User: A glutamate sits on a helix of the flagellar protein FliT from Bacillaceae, its charge bordering a hydrophobic patch. What does a nanobody need to fit there?

The target sequence: MTKYTAIYKGTQELHAHLSKPMPTDDTRDTYIETVTDMLAAREELLVGVEPPSNDDEEVVAKEIVEMNKVIQMKLKIFQGIIQQDINKLKHRKKSGQKYENPYDGPTTDGIFFDSKK

The starting nanobody: EVQLVESGGGVVQPGRSLRLSCAASGFTISSYGMHWVRQAPGKGLEWIGWISSGGSTDYNPSLKSLVTISRDDSTNTLYLQMNSLRAEDTAIYYCAKGLMLGEYPFILYWGKGTLVTVSS

Modelled complex:
Amino acid sequence: MTKYTAIYKGTQELHAHLSKPMPTDDTRDTYIETVTDMLAAREELLVGVEPPSNDDEEVVAKEIVEMNKVIQMKLKIFQGIIQQDINKLKHRKKSGQKYENPYDGPTTDGIFFDSKK
Amino acid sequence: EVQLVESGGGVVQPGRSLRLSCAASGFTISSYGMHWVRQAPGKGLEWIGWISSGGSTDYNPSLKSLVTISRDDSTNTLYLQMNSLRAEDTAIYYCAKGLMLGEYPFILYWGKGTLVTVSS
């Protein structure tokens, strides 16, 4: 239970942080660092996590998964914004040279998985 | 900085096999679970399967006989082998870093995807 509570809290905080728009000014780096720190802290909590062992943990696990779907969608959009800014700088610097864009936009429809549970 | 780059997609004839690769950087793939997920045109995401940090695999029951997930720890690369390809296997294929939370796939990072088109 305690480990699931900690993962839930970390997921909730990350979800809430990403609900704020990414800044366009000199606070953008701090915003990104906070996201990175929150992701790293949550990953540490996930190490060795066991399957839900009771109904309360099962409910919490489902809520974590649902919040995480929103988190991943926002992170994908977020990565696209950063890549667009990098592309604008490279166009100013070198004309005519193609460069690989490692980021595609998020997929449509919003459903991440077809769970057969 | 975590990056996942899928490759090996393209146009392939029905009945053929295809192996997709996912090059990972910024983390060690054997320390995490890794997933393959696909999205056909106009459809939702479909989970294909995963490989745990310990190397155990599990698959979507509807695809289990057609796919194999493996990884090469020395090159930090995840693979998806697909056999007997059909037109319905046309999709964008994504690799993803994550785990399982109970029976639910839990995704931490997504790759950019690679398009597979099965067409004569």
């Amino acid at each position: 239970m305690t480990k699931y509570t900690a993962i839930y809290k970390g997921t909730q905080e990350l979800h809430a942080h990403l609900s704020k728009p990414m800044p366009t000014d000199d606070t953008r780096d701090t915003y990104i660092e906070t996201v990175t720190d929150m992701l790293a802290a949550r990953e540490e909590l996930l190490v060795g996590v066991e399957p839900p062992s009771n109904d309360d943990e099962e409910v919490v696990a489902k809520e974590i998964v649902e919040m995480n779907k929103v988190i991943q969608m926002k992170l994908k959009i977020f990565q696209g914004i950063i890549q667009q800014d990098i592309n604008k700088l490279k166009h100013r610097k070198k004309s005519g040279q193609k460069y690989e864009n490692p980021y595609d936009g998020p997929t449509t429809d919003g459903i991440f998985f077809d769970s057969k549970k | 900085e975590v990056q996942l780059v899928e490759s090996g997609g393209g146009v392939v004839q029905p009945g053929r096999s295809l192996r997709l690769s996912c090059a990972a950087s910024g983390f060690t793939i054997s320390s995490y679970g890794m997933h393959w997920v696909r999205q056909a045109p106009g459809k939702g995401l479909e989970w294909i399967g995963w490989i745990s940090s310990g190397g155990s695999t599990d698959y979507n029951p509807s695809l289990k006989s057609l796919v194999t997930i493996s990884r090469d720890d020395s090159t930090n690369t995840l693979y998806l082998q697909m056999n007997s390809l059909r037109a319905e296997d046309t999709a964008i294929y994504y690799c993803a870093k994550g785990l399982m939370l109970g029976e639910y796939p839990f995704i931490l990072y997504w790759g950019k995807g690679t398009l597979v088109t099965v067409s004569s």

Advisor: The structures and binding changes here all come from calculation, not measurement. Numbering is sequential along each chain, with no antibody scheme. At the start, binder Tyr32 in CDR1 and Lys97 in CDR3 meet that glutamate, Glu43, while much of CDR3 lies against target Leu46, Val65 and their neighbors. Each variant is compared with its parent, the best design so far.

User: What does Y109D do in CDR3?

Advisor: Predicted binding is reduced. Binder Tyr109 only grazes target Leu39, Glu43 and Gln72. Aspartate might repel Glu43, but the variant has no reliable pose to confirm that. The start remains the parent.

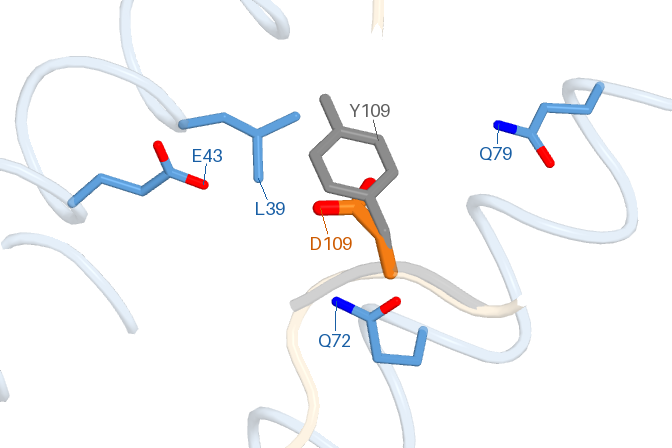
Y109D near target Leu39, Glu43 and Gln72, with the old side chain gray, the new one orange and target residues blue. Throughout, dashed lines are the polar contacts of just the one model drawn; a bond that most other predictions lack is treated as absent in the text.

User: And G102F/P105D?

Advisor: The pair is strongly disfavored by the calculation. Binder Gly102 brushes target Pro51 and Pro52, and binder Pro105 rests on target Phe113. Glycine and proline often shape loops, so replacing both may distort CDR3, though the new contacts are uncertain.

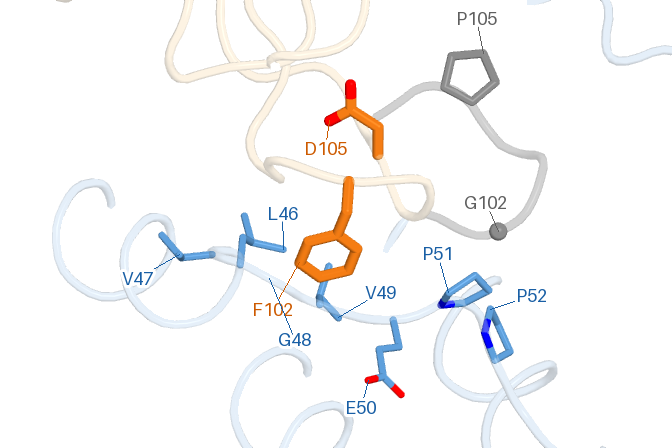
G102F/P105D with the target stretch from Leu46 to Pro52.

User: What about P105F alone?

Advisor: It scores far below the parent. Phenylalanine could in principle stack against target Phe113, yet no dependable pose emerges. Proline's backbone constraint may matter more than extra hydrophobic surface.

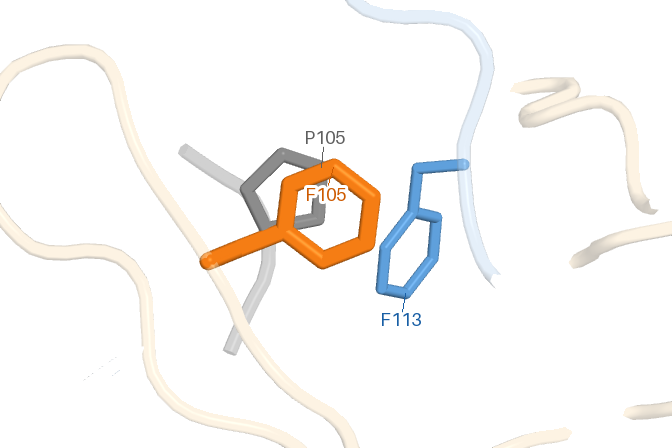
P105F beside target Phe113.

User: How does F106M fare?

Advisor: Predicted binding is improved, and this becomes the parent. Binder Phe106 contacts target Arg42, Leu46, Ile64, Val65 and Asn68; methionine keeps Leu46, Ile64 and Asn68, its flexible chain perhaps fitting more easily between the helices.

The pose also shifts. Binder Asp58 gains a salt bridge to target Lys116, and binder Leu45 and Trp110 reach target Pro106 and Gly105, respectively. Meanwhile Trp110 leaves target Gln72, and binder Leu108 leaves target Glu43. The benefit may therefore not be purely local.

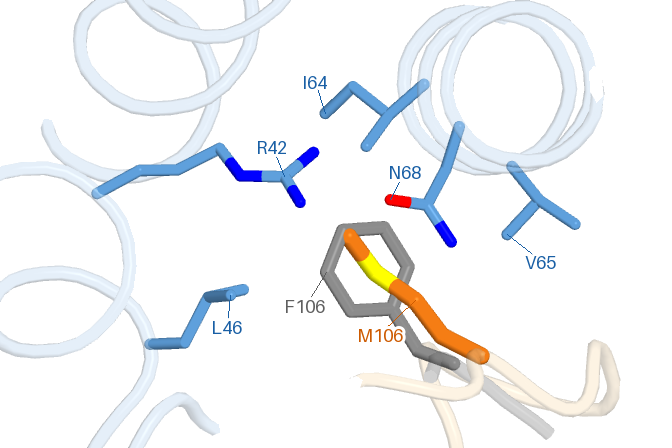
F106M among target Arg42, Leu46, Ile64, Val65 and Asn68.

User: What happens with Y104P?

Advisor: It is expected to reduce affinity sharply. Binder Tyr104 in CDR3 lies against target Lys62 and Val65. Proline removes the aromatic ring and restricts the backbone, and either could explain why the variant cannot be placed reliably.

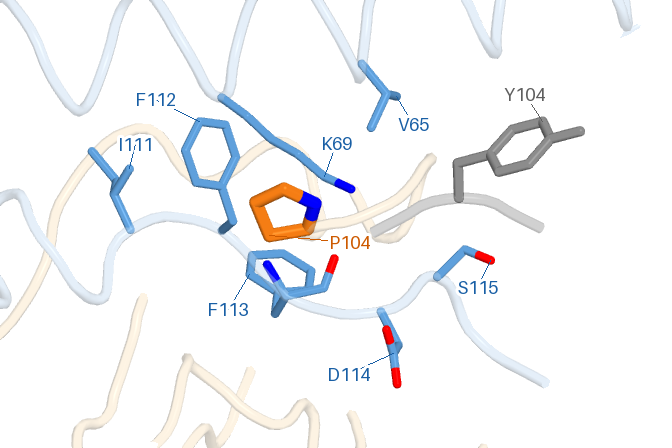
Y104P with target Val65, Lys69 and Phe113.

User: And G102S/L108F?

Advisor: Predicted binding is greatly reduced. Binder Gly102 now skims target Tyr4 and Pro52, while binder Leu108 sits against target Leu46. Serine may hinder a turn, or phenylalanine may crowd the helix, but no trustworthy pose results and the effects cannot be separated.

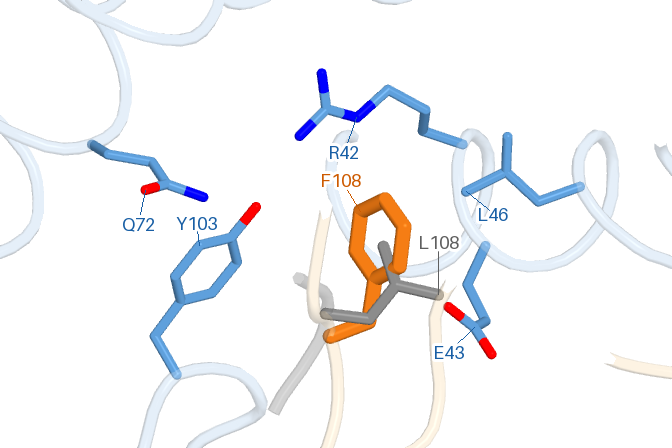
L108F near target Arg42, Glu43, Leu46 and Gln72.

User: How about E103W/Y104Q?

Advisor: This variant scores far below the parent. Binder Glu103 has only a glancing contact with target Lys116, whereas Tyr104 covers target Lys62 and Val65. The new arrangement is unresolved. Losing that cover is one plausible cause, and the bulky tryptophan is another.

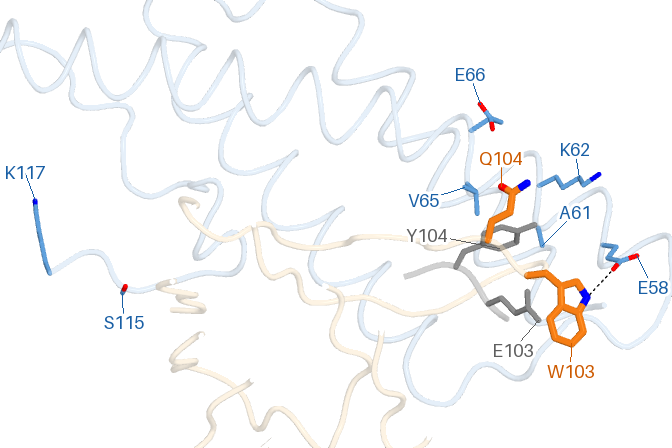
E103W/Y104Q with target Glu58, Lys62, Val65 and Lys117.

User: What does Y104F/L108R give?

Advisor: The calculation strongly disfavors it. Phenylalanine retains the ring that meets target Lys62 and Val65, while arginine puts a charge where leucine touches target Leu46. The latter is chemically harsher, but with paired substitutions and no credible pose, neither can be singled out.

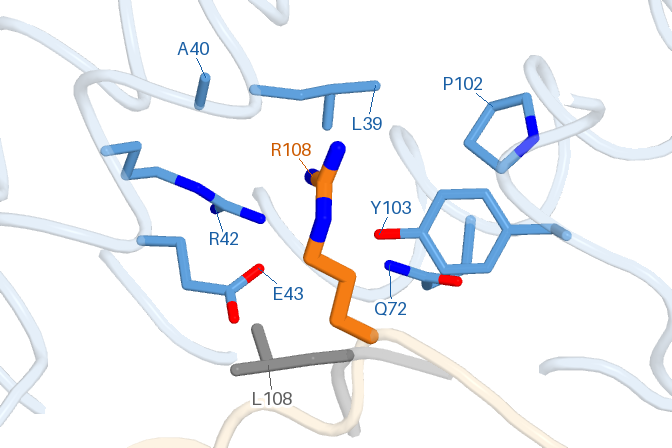
L108R near target Leu39, Arg42, Glu43 and Gln72.

User: What about D58E in CDR2?

Advisor: It is expected to enhance affinity, and it joins F106M in the parent. Binder Asp58 forms a salt bridge with target Lys116, but the longer glutamate finds no steady partner. Elsewhere, binder Tyr104 gains a hydrogen bond to the target's own Glu58, and binder Trp47 loses contact with target Phe113. The benefit may be indirect, since the local contacts do not explain it.

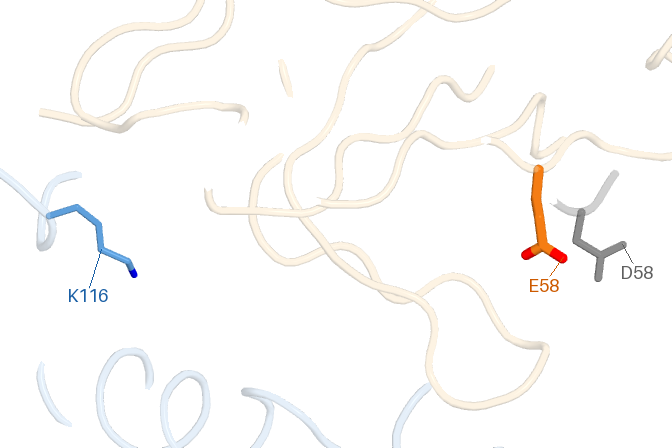
D58E beside target Lys116.

User: And G26V/Y109W?

Advisor: Predicted binding falls steeply. Binder position 26 in CDR1 has no lasting target contact as glycine or valine. Trp109 grazes target Gln72, as tyrosine does, and adds a light touch on Phe113. The pose shifts, but these contacts do not account for so large a loss.

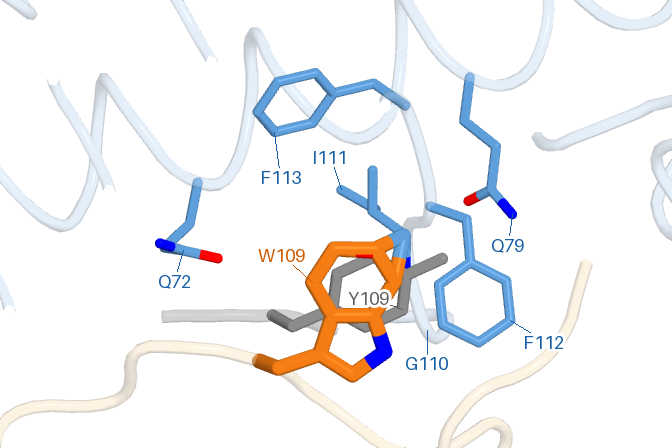
Y109W near target Gln72, Gln79 and Phe113.

User: How does K97Y compare?

Advisor: It scores far below the parent. Binder Lys97 makes a salt bridge with target Glu43, which neutral tyrosine cannot reproduce. No reliable pose is found, and the missing charge pair is a likely reason.

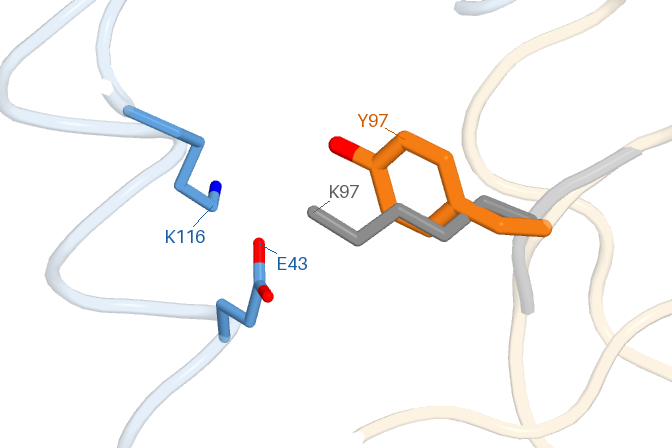
K97Y with target Glu43 and Lys116.

User: What does P105R do?

Advisor: It is expected to reduce affinity greatly. In this parent, binder Pro105 only brushes target Val65, and arginine's contacts are uncertain. With phenylalanine and the aspartate-containing pair also faring badly, proline probably serves the loop's shape.

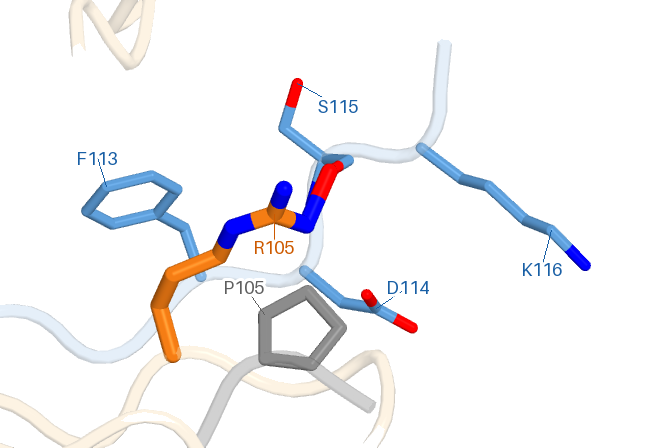
P105R with the target stretch from Phe113 to Lys116.

User: And Y32Q/I107T?

Advisor: The pair is disfavored by the calculation. Binder Tyr32 both hydrogen-bonds to and leans on target Glu43, while glutamine holds no steady contact. Binder Ile107 makes backbone hydrogen bonds to target Asn68 and Gln72; in the shifted pose, threonine keeps only the first. Either loss could contribute.

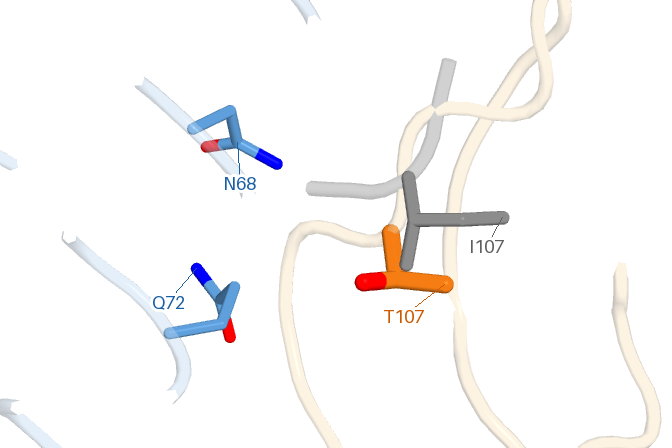
I107T beside target Asn68 and Gln72.

User: What about Y104T?

Advisor: Predicted binding is sharply reduced. Here binder Tyr104 hydrogen-bonds to target Glu58 as well as covering Lys62 and Val65. Threonine has a hydroxyl too, but is probably too short to span that surface, and no convincing pose emerges.

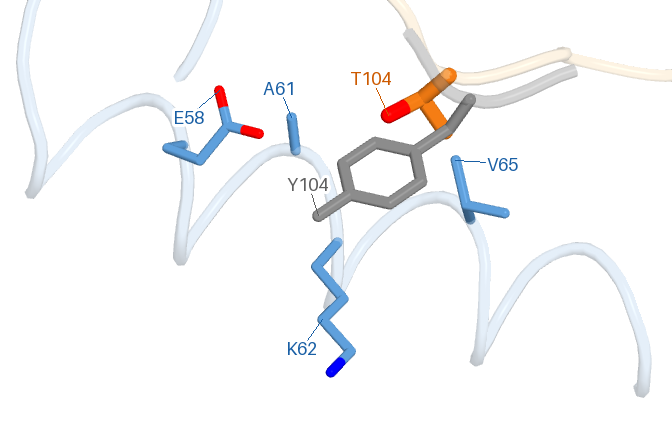
Y104T near target Glu58, Ala61, Lys62 and Val65.

User: How does L99V/Y109D fare?

Advisor: It is favored by the calculation, and both substitutions enter the parent. The smaller Val99 in CDR3 preserves leucine's contact with target Leu46. Binder position 109 trades a faint touch on target Gln72 for a negative charge near target Glu43, normally a liability. These contacts do not explain the gain. Y109D alone is disfavored in the starting design, but that is a different background, so valine cannot simply take the credit.

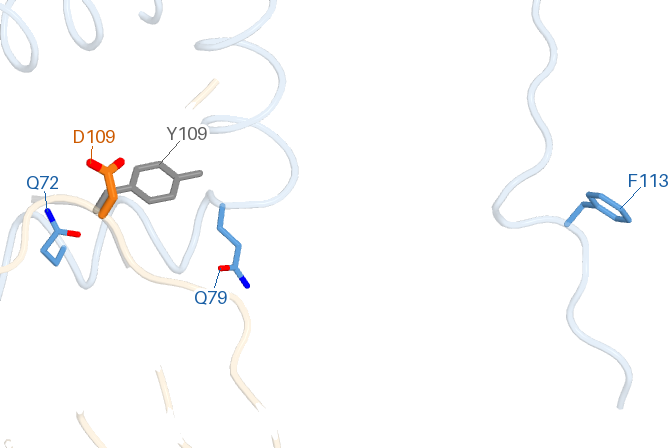
Y109D with target Gln72, Gln79 and Phe113.

User: What happens with L101M?

Advisor: It scores far below the parent. Binder Leu101 in CDR3 nestles among target Val49, Ala61, Ile64 and Val65. Methionine keeps the last three but exchanges Val49 for Tyr4, and binder Leu108 loses the contact it has with target Glu43 in this parent. The pocket seems to prefer leucine's branched shape.

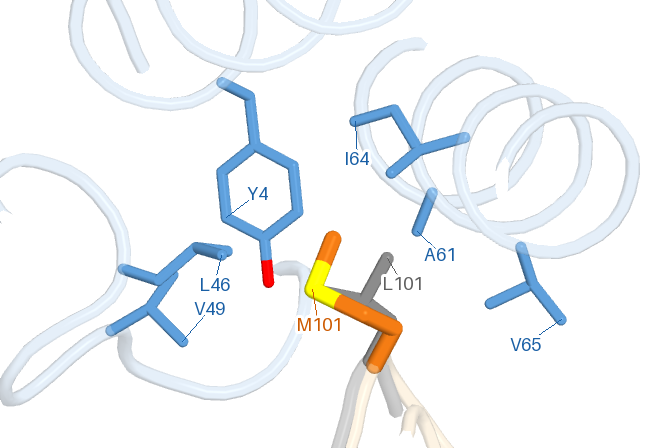
L101M among target Tyr4, Val49, Ala61, Ile64 and Val65.

User: And Y104I?

Advisor: The calculation strongly disfavors it, so the parent stays. Binder Tyr104 still rests on target Lys62 and Val65, whereas the isoleucine variant has no dependable pose. Hydrophobicity alone appears insufficient, which suggests that tyrosine's reach and flat ring matter.

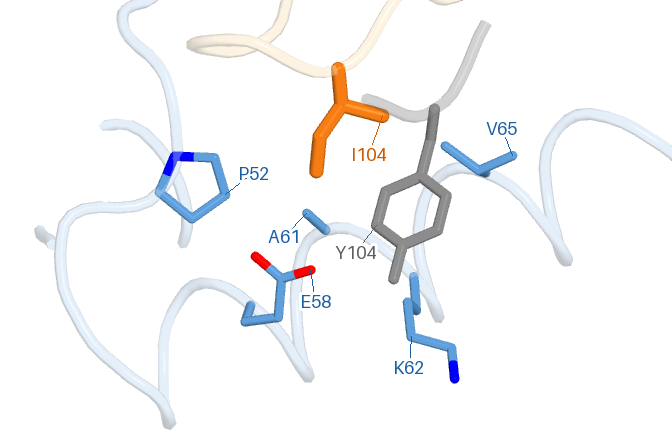
Y104I near target Glu58, Ala61, Lys62 and Val65.

User: Which design ranks highest overall?

Advisor: The one carrying D58E/L99V/F106M/Y109D. It scores far above the start, and its interface is predicted with moderate confidence.

Its sequence: EVQLVESGGGVVQPGRSLRLSCAASGFTISSYGMHWVRQAPGKGLEWIGWISSGGSTEYNPSLKSLVTISRDDSTNTLYLQMNSLRAEDTAIYYCAKGVMLGEYPMILDWGKGTLVTVSS

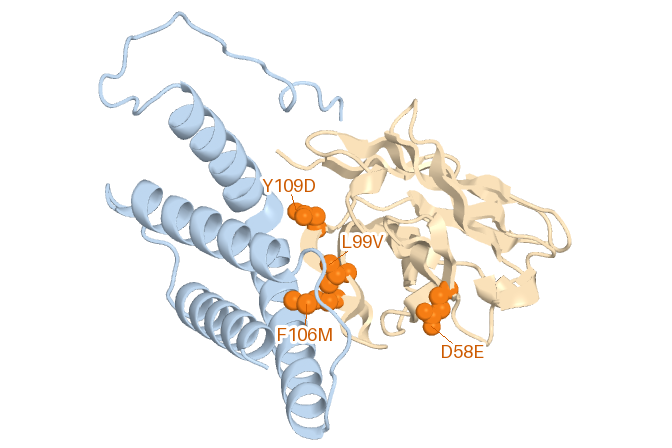
The whole final complex, with the target pale blue, the binder pale orange and the D58E/L99V/F106M/Y109D side chains as orange spheres.

User: So what does this target want from a binder?

Advisor: The predictions favor a CDR3 that lays well-fitted hydrophobic side chains along the target's helices: Leu101 against target Val49, Ala61, Ile64 and Val65; flexible Met106 against target Leu46, Ile64 and Asn68; and aliphatic Val99 and Leu108 on target Leu46. Binder Tyr104 supplies a ring over target Lys62 and Val65.

At the polar edge, they favor the binder's positive Lys97 and hydrogen-bonding Tyr32 around target Glu43, with the backbones of binder Ile107 and Leu108 bonding to target Asn68 and Gln72. Binder Glu58 and Asp109 are carried along without a clear contact rationale.

They argue against replacing binder Tyr104 or Pro105, removing the charge at 97, or putting methionine at 101. Aromatic or charged residues at 108 and replacements for Gly102 also look risky, though that evidence comes only from paired substitutions.